Student: The target is the transcriptional regulator MraZ from Veillonellaceae: MFMNEYSHTIDTKGRMILPAKFREELGESFILAPGLDSCLCIYPRERWDAMIEKLQKLPFTKKDVRQLRRYLIGKSTEMECDKQGRILIPAHLRTLAKLKKNARIIGTGSTIEIWSSEVLKEQETESQPIDELAESLDMPMDFDF

The starting antibody Fv, with heavy (HC) and light (LC) chains each numbered sequentially, is: VH: QVQLKQSDAELVKPGASVKISCKASGYNFTNSSIHWVKQKPEQGLDWIGYIFIPRGTPKYNEKFKDKVTLTADKSSSTASMHLNSLTSEDSAVYFCKRDFFPLDYWGQGTTLTVSS VL: DILMTQSHKFMSTSVGDRVSITCKASQDIRLLVAWYQQKPGRSPKVLIYSASIRATGVPDRFTGSGSGTDFTLTISNVQSEDLTDYFCQQYYRTSRTFGVGTKLELK

Backbone model:
């Protein structure tokens, strides 16, 4: 269960510290992947295995399925922390998420998101209020705030 | 088609060194790790270590850290294992492998025979 | 280091039987176990990963179960080609460790 938000910097080599609480939960090896938004996602290995198994069952004859596979699988990398607790974010993923110096690291339950602080700030300024967003969603019958 | 192709069997004398190679094809080698495993006929599988290719950093089983050096060459998509100061205890089949499931791949194995 | 224990080095069975091979981890490894089959002179082949997910092309008679520390590979309706070696492996740690293996033999 990943919760809380942290701020860290990315150095000139593309290294960034992961919060210690997140490292304890992730284990030694995990997956760094592009997010569905303009962000990156870190997946625990078992979460990744389950998601990819489902993705691989989709009909590859559909254009959208092939595009999604190239995006999620084709751009992802195995990842681990170094002795200082840093990950090395590859250049292609830093470009994809528009990561520069300032990153926000957000636990979203089963995964972790890595955002450019600048991109996230712009998104929050342009987003609808949270109460309106919750009201616009088709909530399951058993969901309650 | 994903493949890990290992170098040919080796017959060497005690005290020599050997390099076993593992050439990857059909996937993105530079975003992966390669593990090395030793198997003797009467013993199970013994994990030697791995190399995290994005950083180029190896990690070794303590049992093998003075015996083995792991490297990777991104431009040729080749991981290599160097074994030094060979003895008869080093005679085994050596595998390279990747376990990025469902993408689990093993090399065909390289038989090393150390004979006086 | 995480010790992976397979309690039986040898198991006897007959074609058509149901057999279960067990593997115990020395600590909680969540679901991060794989089961391999190895035939003589060949590389290991993955049957099951993430404790229960069957690898592509593996027959339905192979099933995996368990979580945490206790894991089981079950072979229903054993076939003659199944009479070979089986290993568990943890991938919770980067330092992979393997069970000693279980050889499935004809009774």

Tutor: All structures and binding changes here are computed predictions, not observations.

Student: In the first trial, does binding drop after replacing HC arginine 55 with methionine?

Tutor: No, it is predicted to rise, and this becomes the working design. HC Arg55 forms a salt bridge with target Glu80, whereas methionine lies against target Leu88, plausibly a better use of this position. Elsewhere, LC Arg96 gains a salt bridge to target Glu78, and LC Thr94 loses a backbone hydrogen bond to target Glu28.

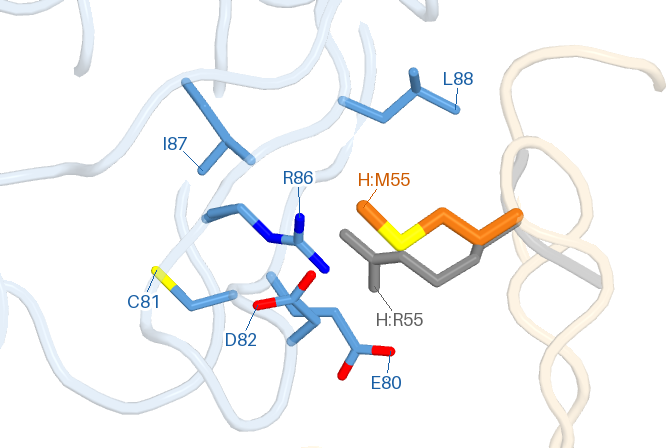
HC arginine 55 to methionine near target Glu80 and Leu88, with the old side chain gray, the new orange and target residues blue. Here and below, any dashes link polar atoms that lie close in one sampled model; some don't hold up in repeat predictions, and the text doesn't count them.

Student: Could HC lysine 59 to arginine, HC aspartate 99 to glutamate and LC serine 50 to phenylalanine together weaken the interaction?

Tutor: Yes, the predicted loss is large, so we discard them. Originally, HC Lys59 grazes target Glu28, HC Asp99 has a backbone hydrogen bond to target Arg45, and LC Ser50 rests on target Asp49. The variant has no reliable modelled placement, so I cannot describe new contacts or assign blame.

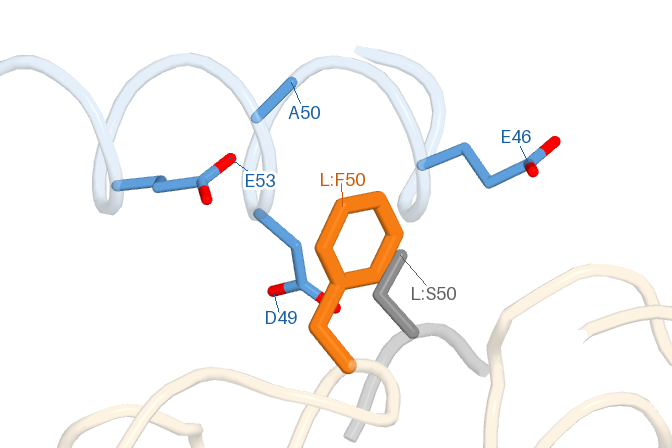
LC serine 50 to phenylalanine near target Glu46, Asp49 and Ala50.

Student: How would you categorise HC phenylalanine 101 to threonine?

Tutor: As affinity-enhancing in the prediction, so we keep it. The ring only brushes target Arg45, Trp48 and Asp49. Threonine hydrogen-bonds to Asp49, makes a backbone hydrogen bond with Trp48, and packs against Asp49 and Ile52. A small hydroxyl-bearing residue seems to suit this partly polar helix.

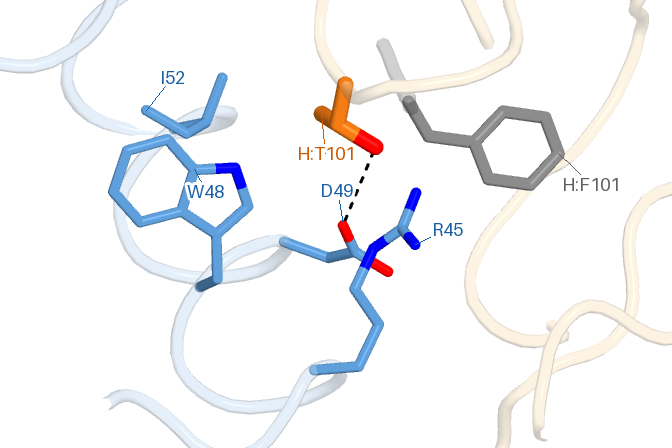
HC phenylalanine 101 to threonine near target Trp48, Asp49 and Ile52.

Student: Does binding fall with LC arginine 30 to lysine?

Tutor: No, predicted binding stays about level, and we retain arginine. It hydrogen-bonds to the backbone of target Glu25 and Leu26 and forms a salt bridge with Glu46. Lysine merely leans on Glu46, so those bonds appear dispensable, at least while the positive charge remains.

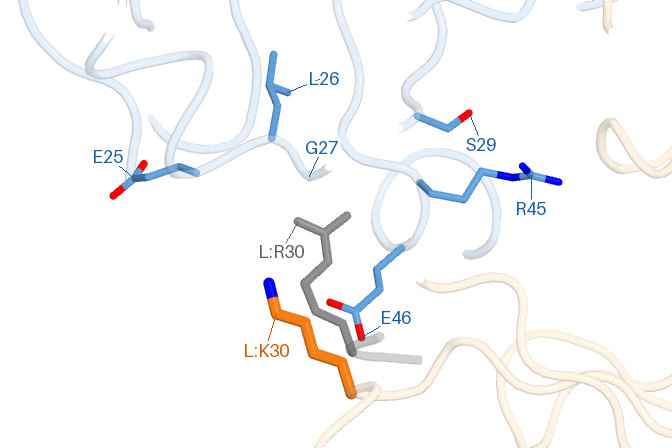
LC arginine 30 to lysine near target Glu25, Leu26 and Glu46.

Student: Might HC phenylalanine 100 to serine, HC proline 102 to tryptophan and LC arginine 96 to lysine weaken binding?

Tutor: Yes, weaker binding is expected, and they are dropped. HC Phe100 covers target Ile31, Trp48, Ser76 and Thr77, while serine makes no lasting contact. HC Trp102 keeps target Ile52 but exchanges Ile73 for Trp48, and LC Lys96 preserves the salt bridge to target Glu78. Lost hydrophobic packing is a plausible cause, though not isolated.

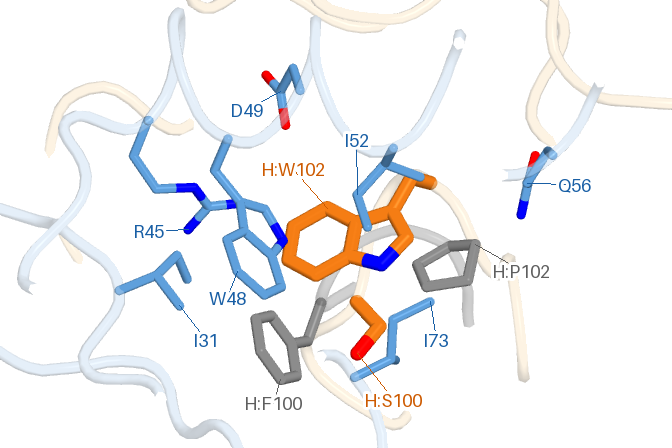
HC phenylalanine 100 to serine and proline 102 to tryptophan near target Ile31, Trp48 and Ile52.

Student: Which category fits HC phenylalanine 100 to leucine?

Tutor: Roughly affinity-neutral, as computed, so phenylalanine stays. Leucine only skims target Ile31, Arg45 and Trp48. The ring's fuller packing therefore seems unnecessary, and a smaller hydrophobic side chain may suffice.

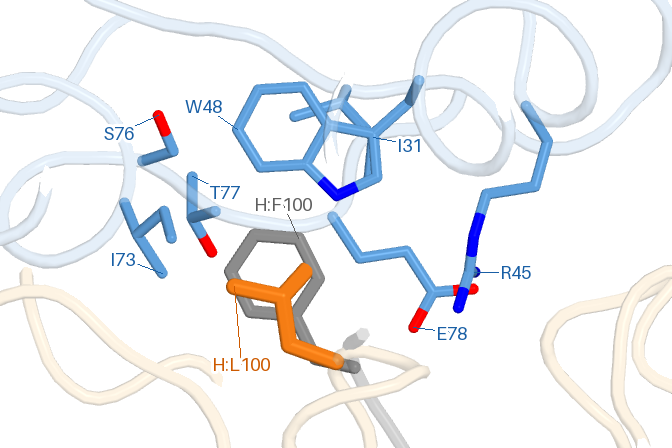
HC phenylalanine 100 to leucine near target Ile31, Arg45 and Trp48.

Student: Does binding go down after LC serine 50 to arginine?

Tutor: Yes, predicted binding falls sharply, and serine stays. Serine touches only target Asp49, whereas arginine also reaches Glu46 and Ala50 and hydrogen-bonds to the Glu46 backbone. These added contacts don't explain the loss. Perhaps bulk is unwelcome against this helix, which would also fit the earlier phenylalanine variant.

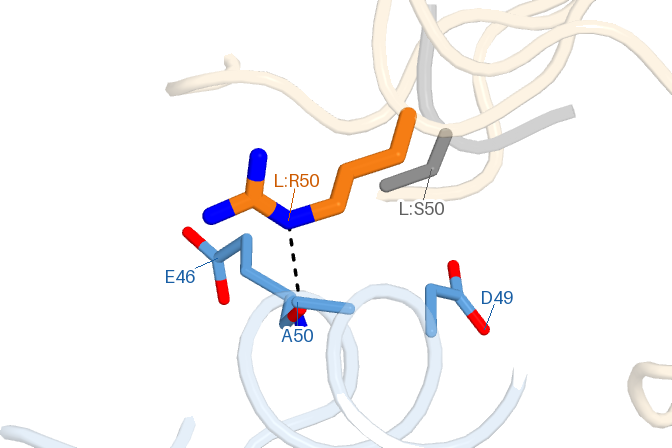
LC serine 50 to arginine near target Glu46, Asp49 and Ala50.

Student: Could HC phenylalanine 52 to tyrosine, LC arginine 93 to lysine and LC threonine 94 to arginine weaken the interaction?

Tutor: Unlikely; they are predicted to strengthen it, and all three join the working design. HC Phe52 touches target Thr77, whereas tyrosine lies along Glu78, Met79 and Glu80, hydrogen-bonding to both glutamates' backbones. LC Lys93 turns simple contact with target Glu28 into a salt bridge. LC Arg94 replaces threonine's hydrogen bond to target Glu80 with a salt bridge and adds backbone hydrogen bonds with Glu28 and Met79. Positive charges and hydrogen-bond donors plausibly suit these acidic loops, but the credit belongs to the group.

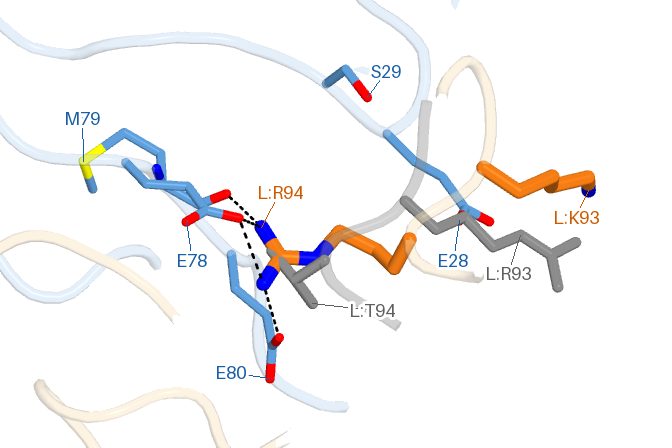
LC arginine 93 to lysine and threonine 94 to arginine near target Glu28, Met79 and Glu80.

Student: How do you classify HC aspartate 99 to asparagine, LC arginine 30 to isoleucine and LC tyrosine 92 to tryptophan together?

Tutor: As strongly affinity-reducing in the prediction, so none is kept. Beforehand, HC Asp99 bonds to target Arg45, LC Arg30 pairs with target Glu46, and LC Tyr92 grazes target Glu28 and Ser29. Two charges disappear and a ring grows, but without a trustworthy modelled arrangement the cause stays open.

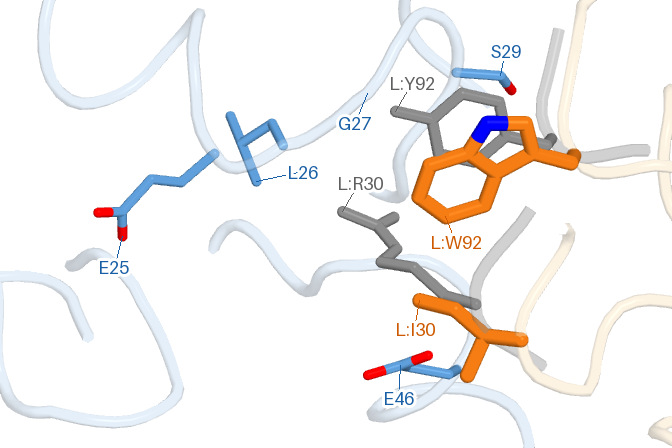
LC arginine 30 to isoleucine and tyrosine 92 to tryptophan near target Glu25, Ser29 and Glu46.

Student: Does HC aspartate 99 to glutamate alone lower binding?

Tutor: No, computed binding hardly moves, and we keep aspartate. The backbone hydrogen bond to target Arg45 disappears, and glutamate just brushes target Glu78. That bond looks expendable, which shifts suspicion in the second trial toward the other replacements, although the working design has since changed.

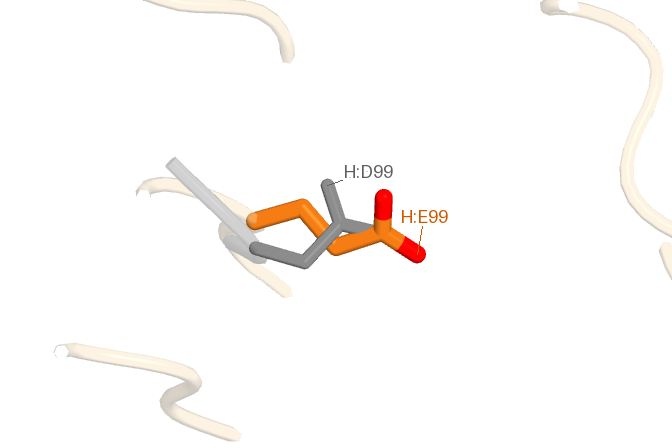
HC aspartate 99 to glutamate, with no target residue close enough to draw.

Student: Could HC tyrosine 52 to asparagine, HC leucine 103 to phenylalanine and HC aspartate 104 to isoleucine weaken binding?

Tutor: Unlikely; predicted binding is similar, and the working design stands. HC Asn52 loses tyrosine's backbone bonds and touches only target Glu80. HC Phe103 packs against target Ile73, where leucine only grazed Gln56, and HC position 104 has no stable contact either way. Gain and loss may cancel.

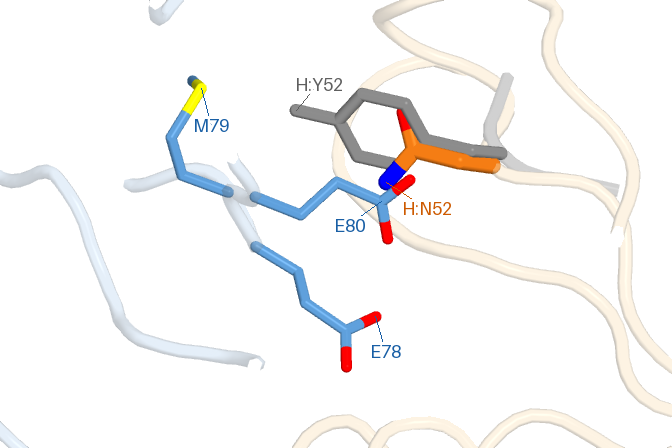
HC tyrosine 52 to asparagine near target Glu78, Met79 and Glu80.

Student: What category is LC leucine 31 to phenylalanine?

Tutor: Affinity-reducing, by prediction, so leucine remains. It sits against target Glu46, which the ring scarcely reaches. LC Arg30 also stops packing on that residue, and HC Tyr50 on target Glu80. The larger, stiffer side chain may disturb the fit.

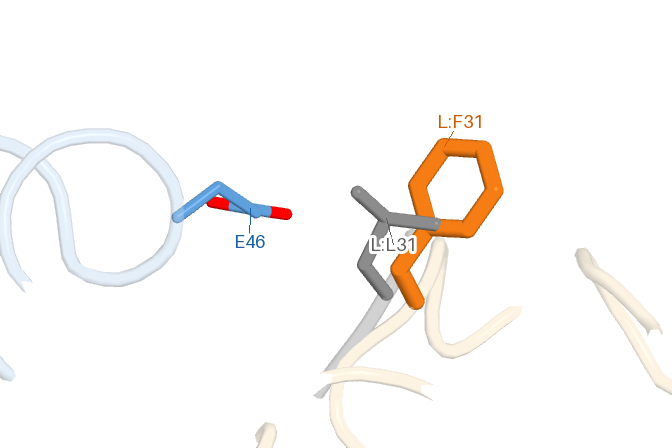
LC leucine 31 to phenylalanine near target Glu46.

Student: Does binding decline with HC tyrosine 52 to asparagine, LC lysine 93 to arginine and LC serine 95 to proline?

Tutor: Yes, it is predicted to decline, and we set these aside. HC Asn52 again retains only target Glu80, and LC Arg93 touches target Glu28 without lysine's salt bridge. LC position 95 makes no persistent contact, though proline could constrain the loop. Asparagine also appeared in a neutral combination, so it cannot simply take the blame.

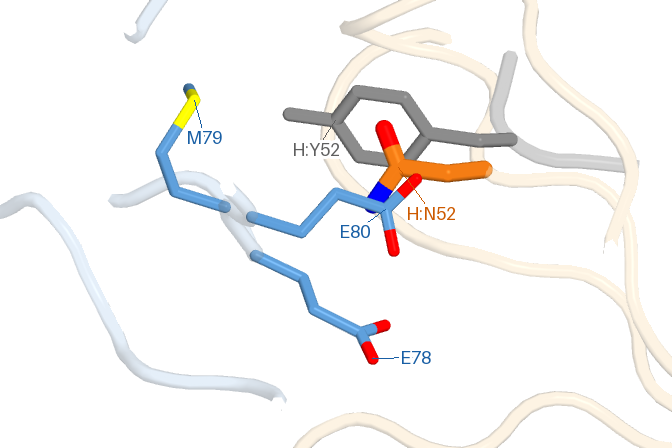
HC tyrosine 52 to asparagine, shown with target Glu78, Met79 and Glu80.

Student: Might HC methionine 55 to lysine, LC arginine 30 to lysine and LC arginine 94 to isoleucine weaken the interaction?

Tutor: Yes, a large loss is predicted, so they are dropped. HC Lys55 still touches target Leu88, but brings charge to a hydrophobic contact. LC Lys30 loses the salt bridge to target Glu46, as it did when tolerated alone. LC Ile94 loses the salt bridge to target Glu80 and the bond to Met79's backbone. HC Asn31 and Tyr52 also lose hydrogen bonds to target Glu78. I suspect HC position 55 or LC position 94, but cannot separate them.

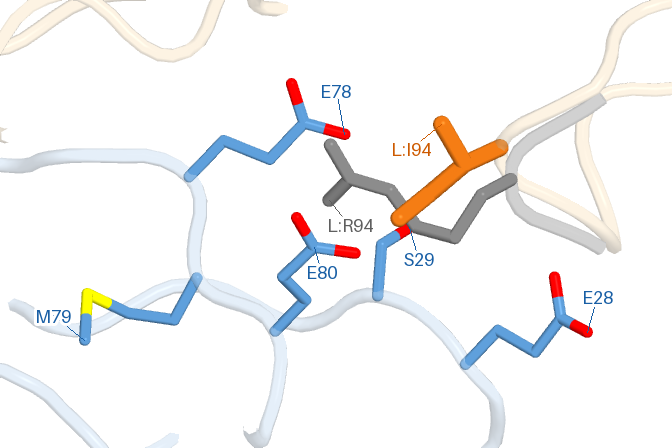
LC arginine 94 to isoleucine near target Glu28, Met79 and Glu80.

Student: Which design comes out best overall?

Tutor: The one carrying HC Met55, Thr101 and Tyr52 with LC Lys93 and Arg94. It is predicted to bind far better than the start, with a confidently modelled interface: VH: QVQLKQSDAELVKPGASVKISCKASGYNFTNSSIHWVKQKPEQGLDWIGYIYIPMGTPKYNEKFKDKVTLTADKSSSTASMHLNSLTSEDSAVYFCKRDFTPLDYWGQGTTLTVSS VL: DILMTQSHKFMSTSVGDRVSITCKASQDIRLLVAWYQQKPGRSPKVLIYSASIRATGVPDRFTGSGSGTDFTLTISNVQSEDLTDYFCQQYYKRSRTFGVGTKLELK

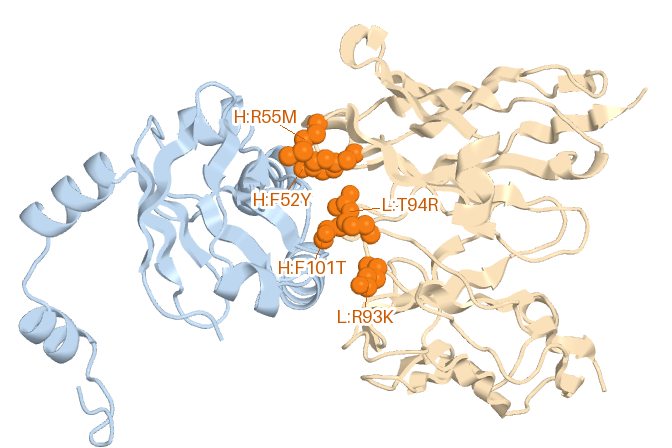
The final complex, with the target pale blue, the binder pale orange and side chains differing from the start as orange spheres.

Student: What does this target want from a binder?

Tutor: At the acidic loops bearing target Glu28, Glu78 and Glu80, the predictions favor positive charges and hydrogen-bond donors: LC Lys93, LC Arg94 and HC Tyr52 as a set, alongside HC Asn31, Ser33 and Tyr50. Hydrophobic spots suit methionine at HC 55, against target Leu88, and phenylalanine or leucine at HC 100, near target Ile31.

Along the helix from target Arg45 to Glu53, they favor threonine at HC 101, serine at LC 50, leucine at LC 31, and arginine or lysine at LC 30. They argue against extra bulk at LC 50 and LC 31 and, less certainly because those replacements came in groups, against serine at HC 100 or removing the charge at LC 30 or LC 94.